The starting design is a 77-residue minibinder with two helices joined by a loop, and it lies against the bacterial type I-E CRISPR-associated protein Cse2/CasB.

Target: MSNDFSIKRFVNSKIRGLGGSDPSNISPTNRALLAQLRQSISAEPGTVPAVWSATLEGLPDFEGESYRLRVERAVHMVLTQFAMHQQSRSEAMHKEGIPFGQAVRQLAYRMDKERMMETPIYKRFTAMCLSTSIPGLAAHARGIISQLRSEKIPFDYAQFAQDLLDFQQANKTRAVIRRWGRDFSRVTKSDNENITEGDSE

Starting design: MKKKKRKKLKKELKEVQKKFEKKQRKLFKKLFKLFRKPKGGSKKDKEKIEKLQDKAEKFFDKFIDKIFKIRKKLKKA

Predicted structure:
Amino acid sequence: MSNDFSIKRFVNSKIRGLGGSDPSNISPTNRALLAQLRQSISAEPGTVPAVWSATLEGLPDFEGESYRLRVERAVHMVLTQFAMHQQSRSEAMHKEGIPFGQAVRQLAYRMDKERMMETPIYKRFTAMCLSTSIPGLAAHARGIISQLRSEKIPFDYAQFAQDLLDFQQANKTRAVIRRWGRDFSRVTKSDNENITEGDSE
Amino acid sequence: MKKKKRKKLKKELKEVQKKFEKKQRKLFKKLFKLFRKPKGGSKKDKEKIEKLQDKAEKFFDKFIDKIFKIRKKLKKA
């Protein structure tokens, strides 16, 4: 039944199947699929047959076309951007339990620990939060994720997919934005350890 | 008239953004000062960290709400 569907389980399974849990040993078939996903970042969801095995295969028959489209948009965005993020990285860039907002904070801190709110990354993050469409949101996220890749900062793509699904529902959009802001604002024990080590001379 | 109203609203967006950035910067400066203390500081320090995090979240929520309200006016203008 469609209400048993979990976009988080679906995305986790797809990333695992692409070799995301052990990216130093990705098969040639999966490397080709990841390359096709990267080339599909700007394509409309469902319009690139070469990536259907990653983005569409295994989705149930949803009763609502509107809901199906929202799921497909979220999955397409997340997997194409994951493919970009993971490119040429031996460490897993998808990591459950690291929220997107926390990853952005880590990046902003590395750029300017005294003026994090004035960094281009933070300004792009707020623009992303204020996006009114998935294509506009995706453009801002792409710019952030490109720099997360450069800094080897992972985050939870399964939760991000759920966030994007919820973001597309008018009554849930504000809750998603608040969660991203909270995750940026709340320093965790691992962040506290990183901040202490980063200040070591 | 329509052009003048849109220009005023765009100015308001920038002012809201600048105010928010200034407030959040002050909060995060206090937060990171406390986090640099050994073992995350005292119990009193940890309670202050929680309050500052709540305040930073509250400021972000208000900022988002203000921007959405102004953008709705721009869409109709």

Every structure and outcome here is computed by a prediction model, and nothing is measured in a lab. Residues numbered above 100 belong to the target, and the rest to the binder.

On the first helix, F20 rests against Y122, F28 against M116, M117, F184 and S185, and F32 and F35 against V187 and its surroundings. The second helix lays F60, F63, I64, I67 and F68 along a patch that includes T126, L130 and I177, while its acidic residues pair with R174 and R186. Each candidate is compared with the baseline, the best design so far.

Problem: What does F28A/R36I do to the first helix's prospects?

Solution: The candidate is far less likely to bind, by the model, and is dropped. No reliable placement emerges. Alanine removes the ring that touches M116, M117, F184 and S185, and isoleucine cannot keep R36's salt bridge with D199. Either loss could matter.

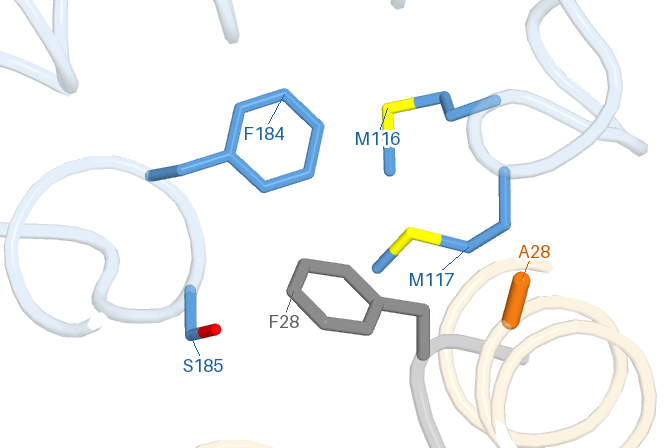
F28A beside target M116, M117, F184 and S185, with the old side chain gray, the new one orange and the target blue. These views use one predicted model apiece and draw its polar contacts as dashes; the text counts only contacts that most of the models share.

Problem: How does E50Q/R71V, on the second helix, fare?

Solution: It is expected to hurt badly, so the baseline stays. The model cannot settle on a complex. Glutamine lacks the charge that pairs E50 with R186, and valine cannot reproduce R71's hydrogen bond to the L130 backbone. Their effects cannot be separated here.

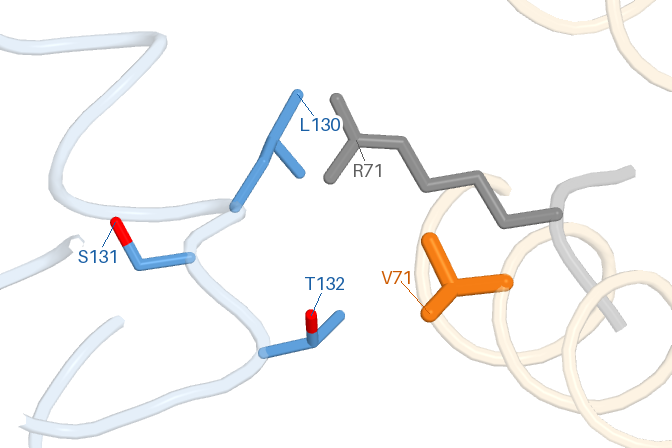
R71V near target L130, S131 and T132.

Problem: What happens with I64Y alone?

Solution: Binding becomes much less likely, by the model, and I64 stays. The isoleucine sits against L130 and I177, while the tyrosine version has no dependable docking. A bulky ring with a polar tip probably fits poorly between these greasy side chains.

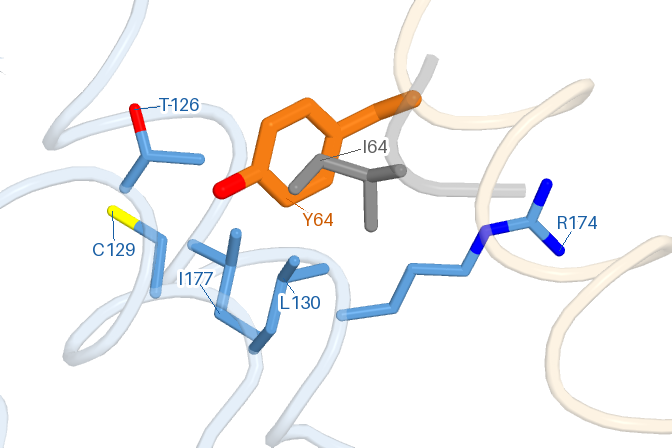
I64Y among target T126, C129, L130, R174 and I177.

Problem: And I67R, one helical turn further along?

Solution: This is expected to hurt and is not kept. Arginine still touches L130 and adds a hydrogen bond to its backbone, but on the other helix F20 loses Y122 and R25 loses R115. The new bond may not repay putting a charge on a hydrophobic patch.

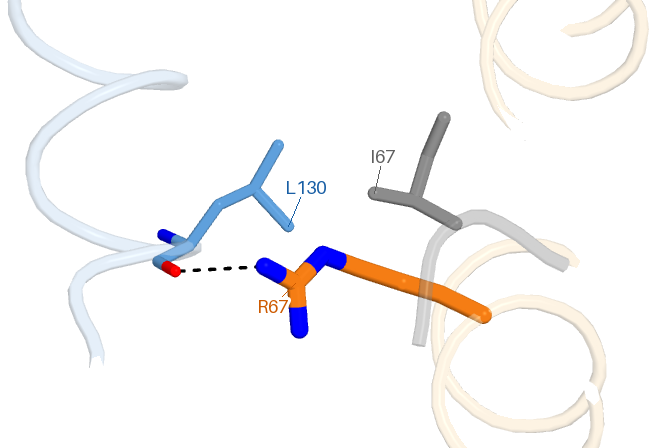
I67R next to target L130.

Problem: What about F32R/D61K/F63H/D65E, spanning both helices?

Solution: The model rates this candidate far less likely to bind, and it is discarded. Its position on the target is uncertain. F32R puts a charge where a ring meets Y109 and M116, D61K brings like charge toward R178, and F63H makes the T126 contact more polar. D65E keeps the charge that pairs with R174. No single change can be blamed.

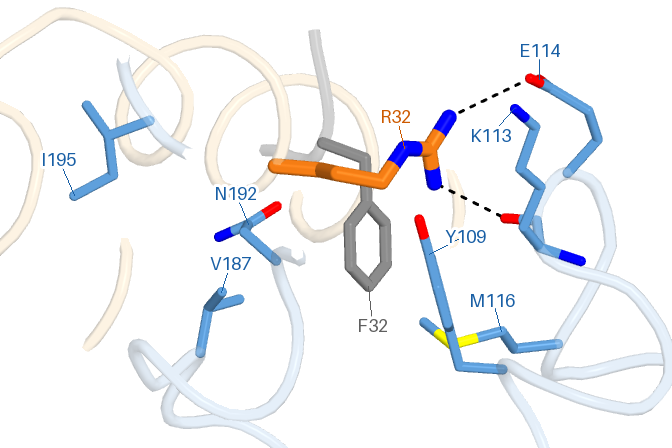
F32R with target Y109, M116, V187 and I195 among its neighbors.

Problem: What does E21V do on the first helix?

Solution: It is expected to help and becomes the baseline. Glutamate only grazes M117 and K123, whereas valine settles against M117 and E118. A small nonpolar group plausibly suits the methionine better, and it removes a negative charge near E118.

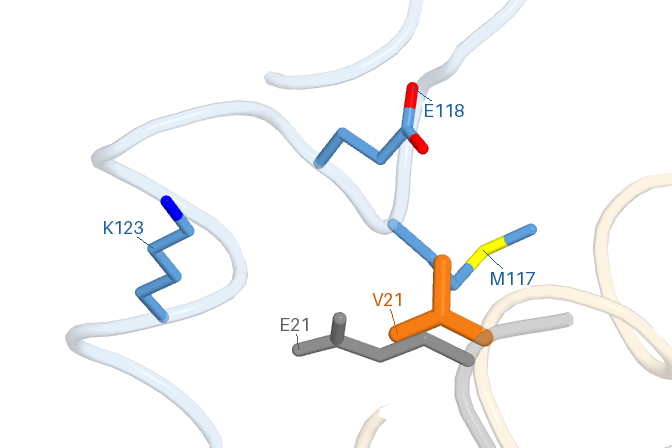
E21V near target M117, E118 and K123.

Problem: How does the new baseline respond to Q24N?

Solution: The change is expected to hurt greatly, so Q24 remains. Asparagine, one carbon shorter, still touches M117. Elsewhere V21 loses E118 and F60 loses F125, while D61 gains a salt bridge with R182. These shifts do not clearly explain so large a drop.

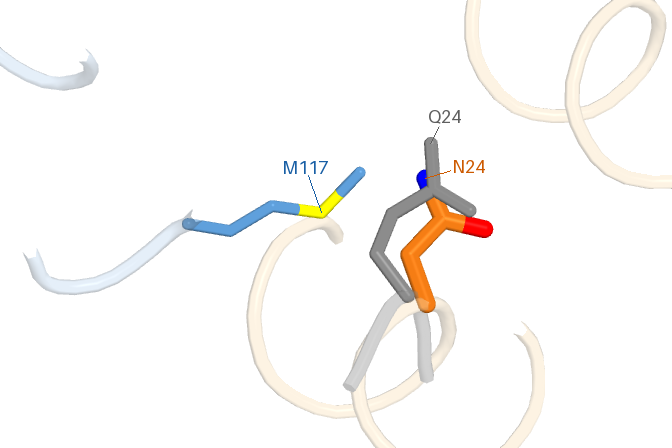
Q24N beside target M117.

Problem: What comes of F32Y/F35V, near the end of the first helix?

Solution: The candidate is more likely to bind, by the model, and both changes carry forward. Y32 keeps Y109 and M116 and trades I195 for V187 and D191. V35 holds V187 and meets T188 instead of N192, and L31 now reaches V187 too. The pair may let the helix nestle closer to this target loop.

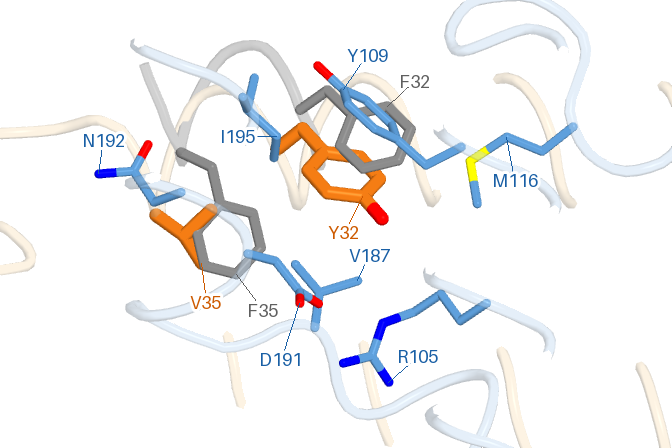
F32Y and F35V with target Y109, M116, V187, D191, N192 and I195.

Problem: What is the effect of R25Q/R36N/K37A/E57S?

Solution: Together they are expected to help, and all four enter the baseline. Q25 keeps R25's hydrogen bond to the E114 backbone, adds bonds to the backbone of M116 and M117, and no longer sets a positive charge beside R115. N36 rests on N192, while A37 just brushes K189. S57 stays against R182 and makes a backbone hydrogen bond to S185. Less repulsion and better hydrogen bonding are plausible reasons, but the credit belongs to the group.

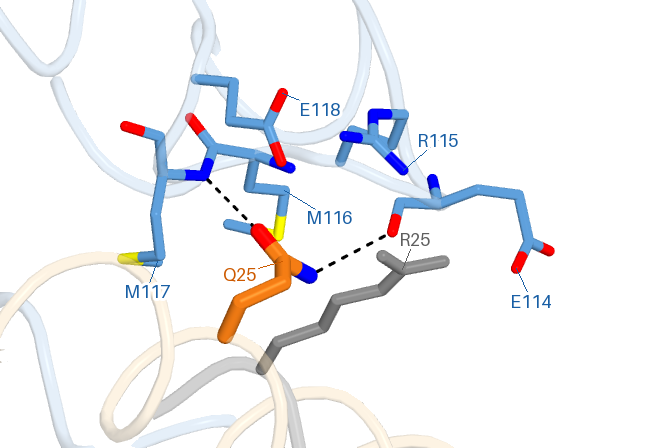
R25Q alongside target E114, R115, M116, M117 and E118.

Problem: Where does F28S/Q53V leave the design?

Solution: It is much less likely to bind, by the model, and the baseline holds. Serine gives up the ring's packing against M117, F184, S185 and V187. Valine still touches R186 but loses Q53's hydrogen bonds to that arginine and the V187 backbone. Both changes remove contacts with the same target stretch, so either could be costly.

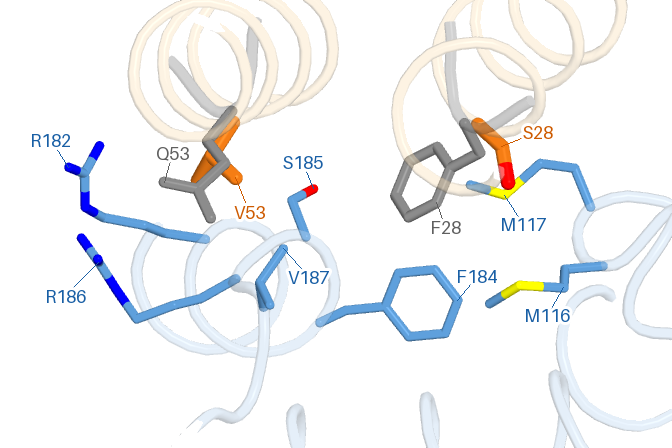
F28S and Q53V near target M117, F184, S185, R186 and V187.

Problem: What do D45E/K62N do on the second helix?

Solution: They make no appreciable difference to the prediction and are not adopted. Neither position has a lasting contact with the target before or after, which probably explains the indifference.

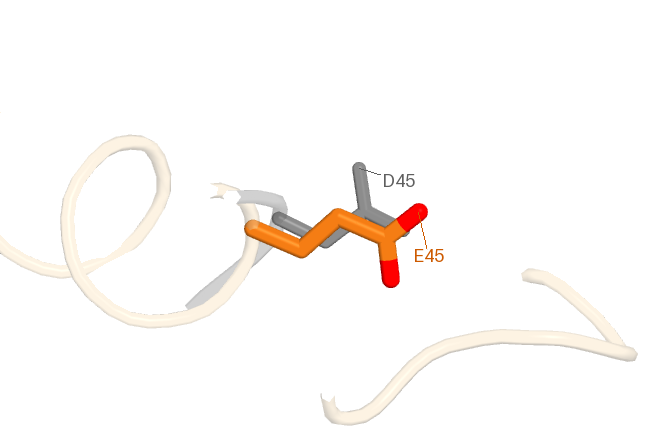
D45E, with no target residue close enough to draw.

Problem: How does Q25H/F68L compare?

Solution: It is about as likely to bind, by the model, so the baseline is unchanged. Histidine keeps the hydrogen bonds to the M116 and M117 backbone, loses the one to E114, and touches E118. Leucine retains L130 but no longer reaches R174 or I177. Each seems to preserve enough of its predecessor's role.

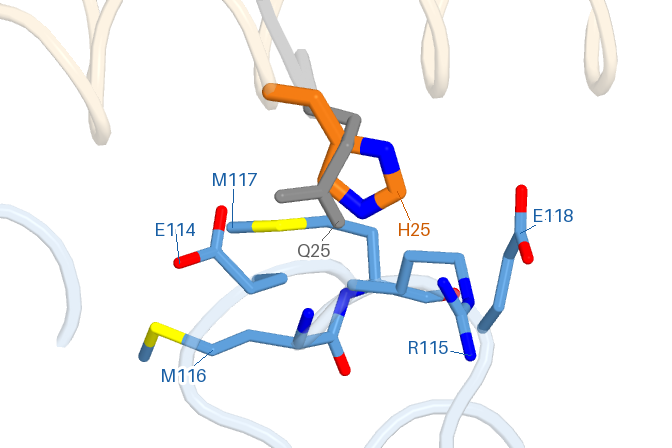
Q25H by target E114, R115, M116, M117 and E118.

Problem: What follows from Y32L?

Solution: The change is expected neither to help nor to hurt, and Y32 stays. Leucine keeps only Y109, giving up M116, V187 and the hydrogen bond to D191, while F28 picks up M116. The tyrosine's polar bond therefore looks dispensable in this design.

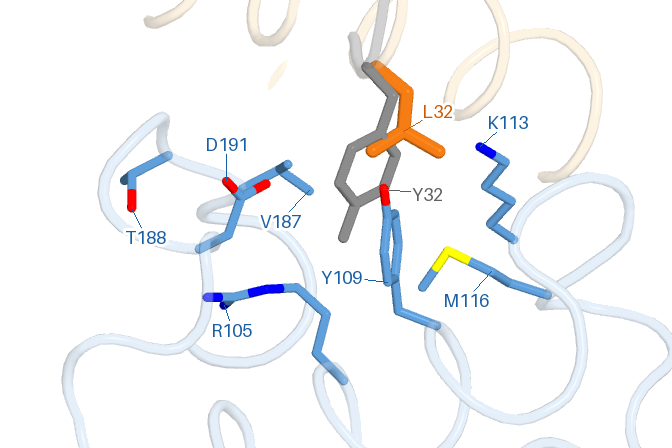
Y32L amid target Y109, M116, V187 and D191.

Problem: What does F68L do by itself?

Solution: The predicted chance of binding holds level, and the baseline keeps F68. Again leucine touches L130 without reaching R174 or I177, and R71 swaps its hydrogen bond with L130 for packing. A smaller hydrophobic side chain appears sufficient here.

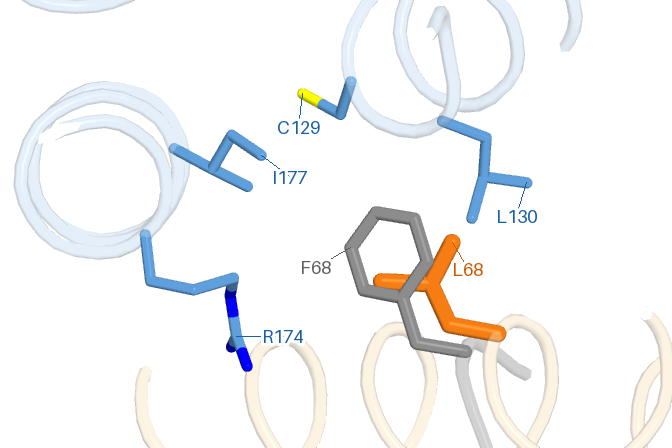
F68L near target C129, L130, R174 and I177.

Problem: How does Q25Y/Y32F/Q53S/K58A turn out?

Solution: It is expected to hurt severely and is set aside. Y25 makes only glancing contact with E114 and M117, losing the glutamine's backbone bonds. S53 bonds to the backbone of S185 and V187 but loses the hydrogen bond to R186. F32 loses D191, and position 58 stays clear of the target. Since Y32L also loses D191 without penalty, positions 25 and 53 are the likelier causes.

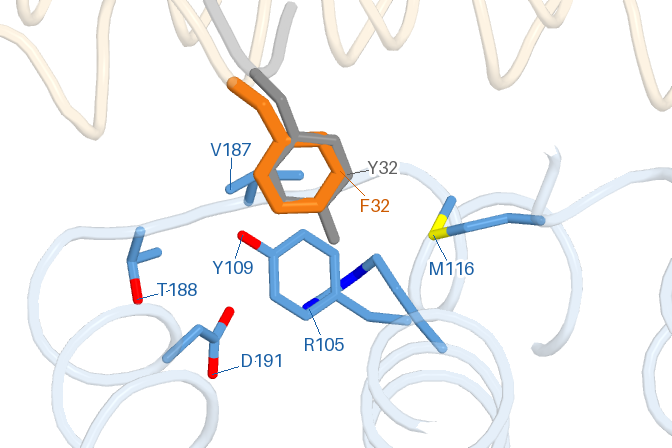
Y32F with target Y109, M116, V187 and D191.

Problem: What about Q17H/V35A/A37V/R71F?

Solution: This candidate is less likely to bind, by the model, and is not carried forward. Alanine withdraws from V35's packing on V187, T188 and K189. F71 touches L130 but cannot hydrogen bond to its backbone, and D61 loses its salt bridge with R174. H17 and V37 only skim T126 and K189, respectively. The thinner loop contact may contribute, though nothing isolates it.

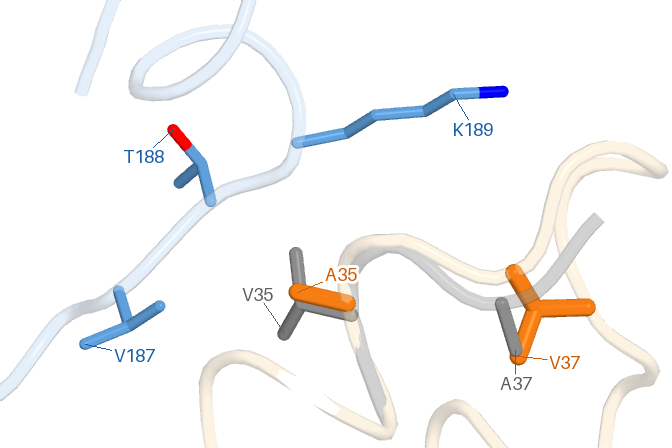
V35A and A37V beside target V187, T188 and K189.

Problem: What does V21A/F28Y/A37S/F68W bring?

Solution: The set is expected to hurt, leaving the baseline in place. A21 hardly reaches M117, and W68 keeps L130 but loses R174 and I177. Y28 retains the phenylalanine's partners, and S37 remains marginal. Leucine at 68 sheds the same contacts harmlessly, so suspicion falls instead on the smaller residue at 21, the hydroxyl at 28 or tryptophan's bulk.

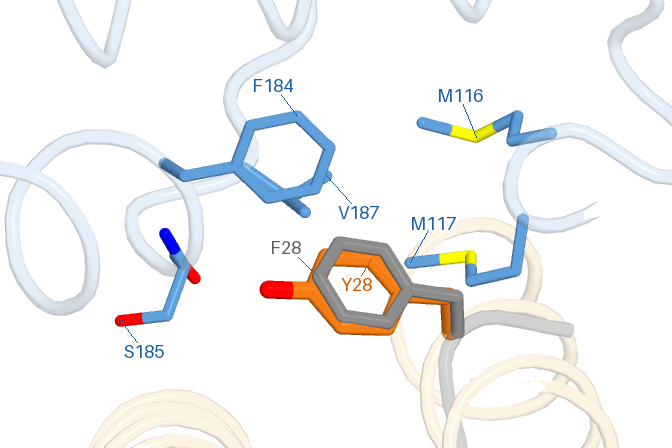
F28Y against target M116, M117, F184, S185 and V187.

Problem: What results from Q17H/Q24F/D54Q/S57Y?

Solution: By the model, binding is less likely, and the changes are dropped. F24 adds Y122 and F184 to its M117 contact, Y57 hydrogen bonds to R186, and H17 grazes T126. However, Q54 loses the salt bridge with R186, Q53 loses its hydrogen bond there, and F20 leaves Y122. The new rings may displace useful contacts, or the lost charge may be what counts.

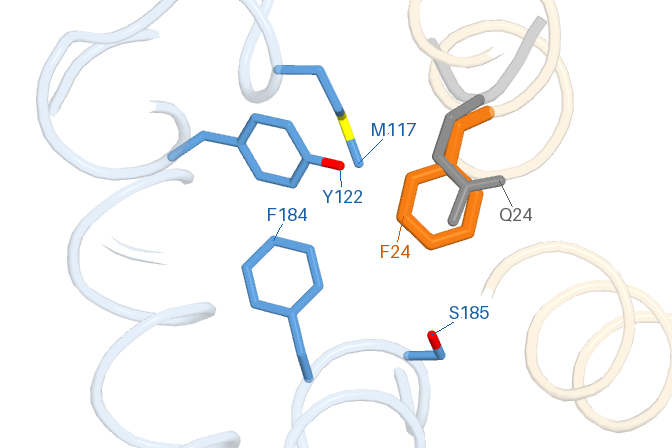
Q24F near target M117, Y122, F184 and S185.

The best design overall carries E21V/R25Q/F32Y/F35V/R36N/K37A/E57S. The model finds it far more likely to bind than the start and is confident in its interface.

Final design: MKKKKRKKLKKELKEVQKKFVKKQQKLFKKLYKLVNAPKGGSKKDKEKIEKLQDKASKFFDKFIDKIFKIRKKLKKA

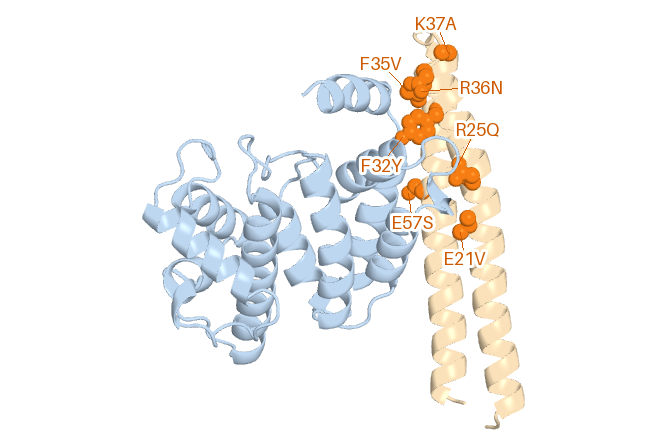
The final complex, with the target pale blue, the binder pale orange and side chains that differ from the start as orange spheres.

The predictions favor a binder that covers two largely hydrophobic patches and makes polar contacts along their edges. Around target M117, that means valine at 21, glutamine at 24, phenylalanine at 28, and glutamine or histidine at 25 to bond with the backbone. Tyrosine or leucine serves at 32 against Y109, with L31 and V35 on V187. Around target L130 and I177, the favored side chains are isoleucine at 64 and 67 and phenylalanine or leucine at 68, with F60 and F63 covering the neighboring surface.

The target's arginines are met by polar and acidic partners: Q53 and D54 at R186, D61 at R174 and R178, and D65 at R174. The clearest changes to avoid, by the model, are tyrosine at 64, arginine at 67 and asparagine at 24. Every candidate that replaces F28, Q53 or R71 also falls behind, though always with other changes, so keeping them is a cautious inference. Positions 45 and 62, away from the target, appear to leave room for variation.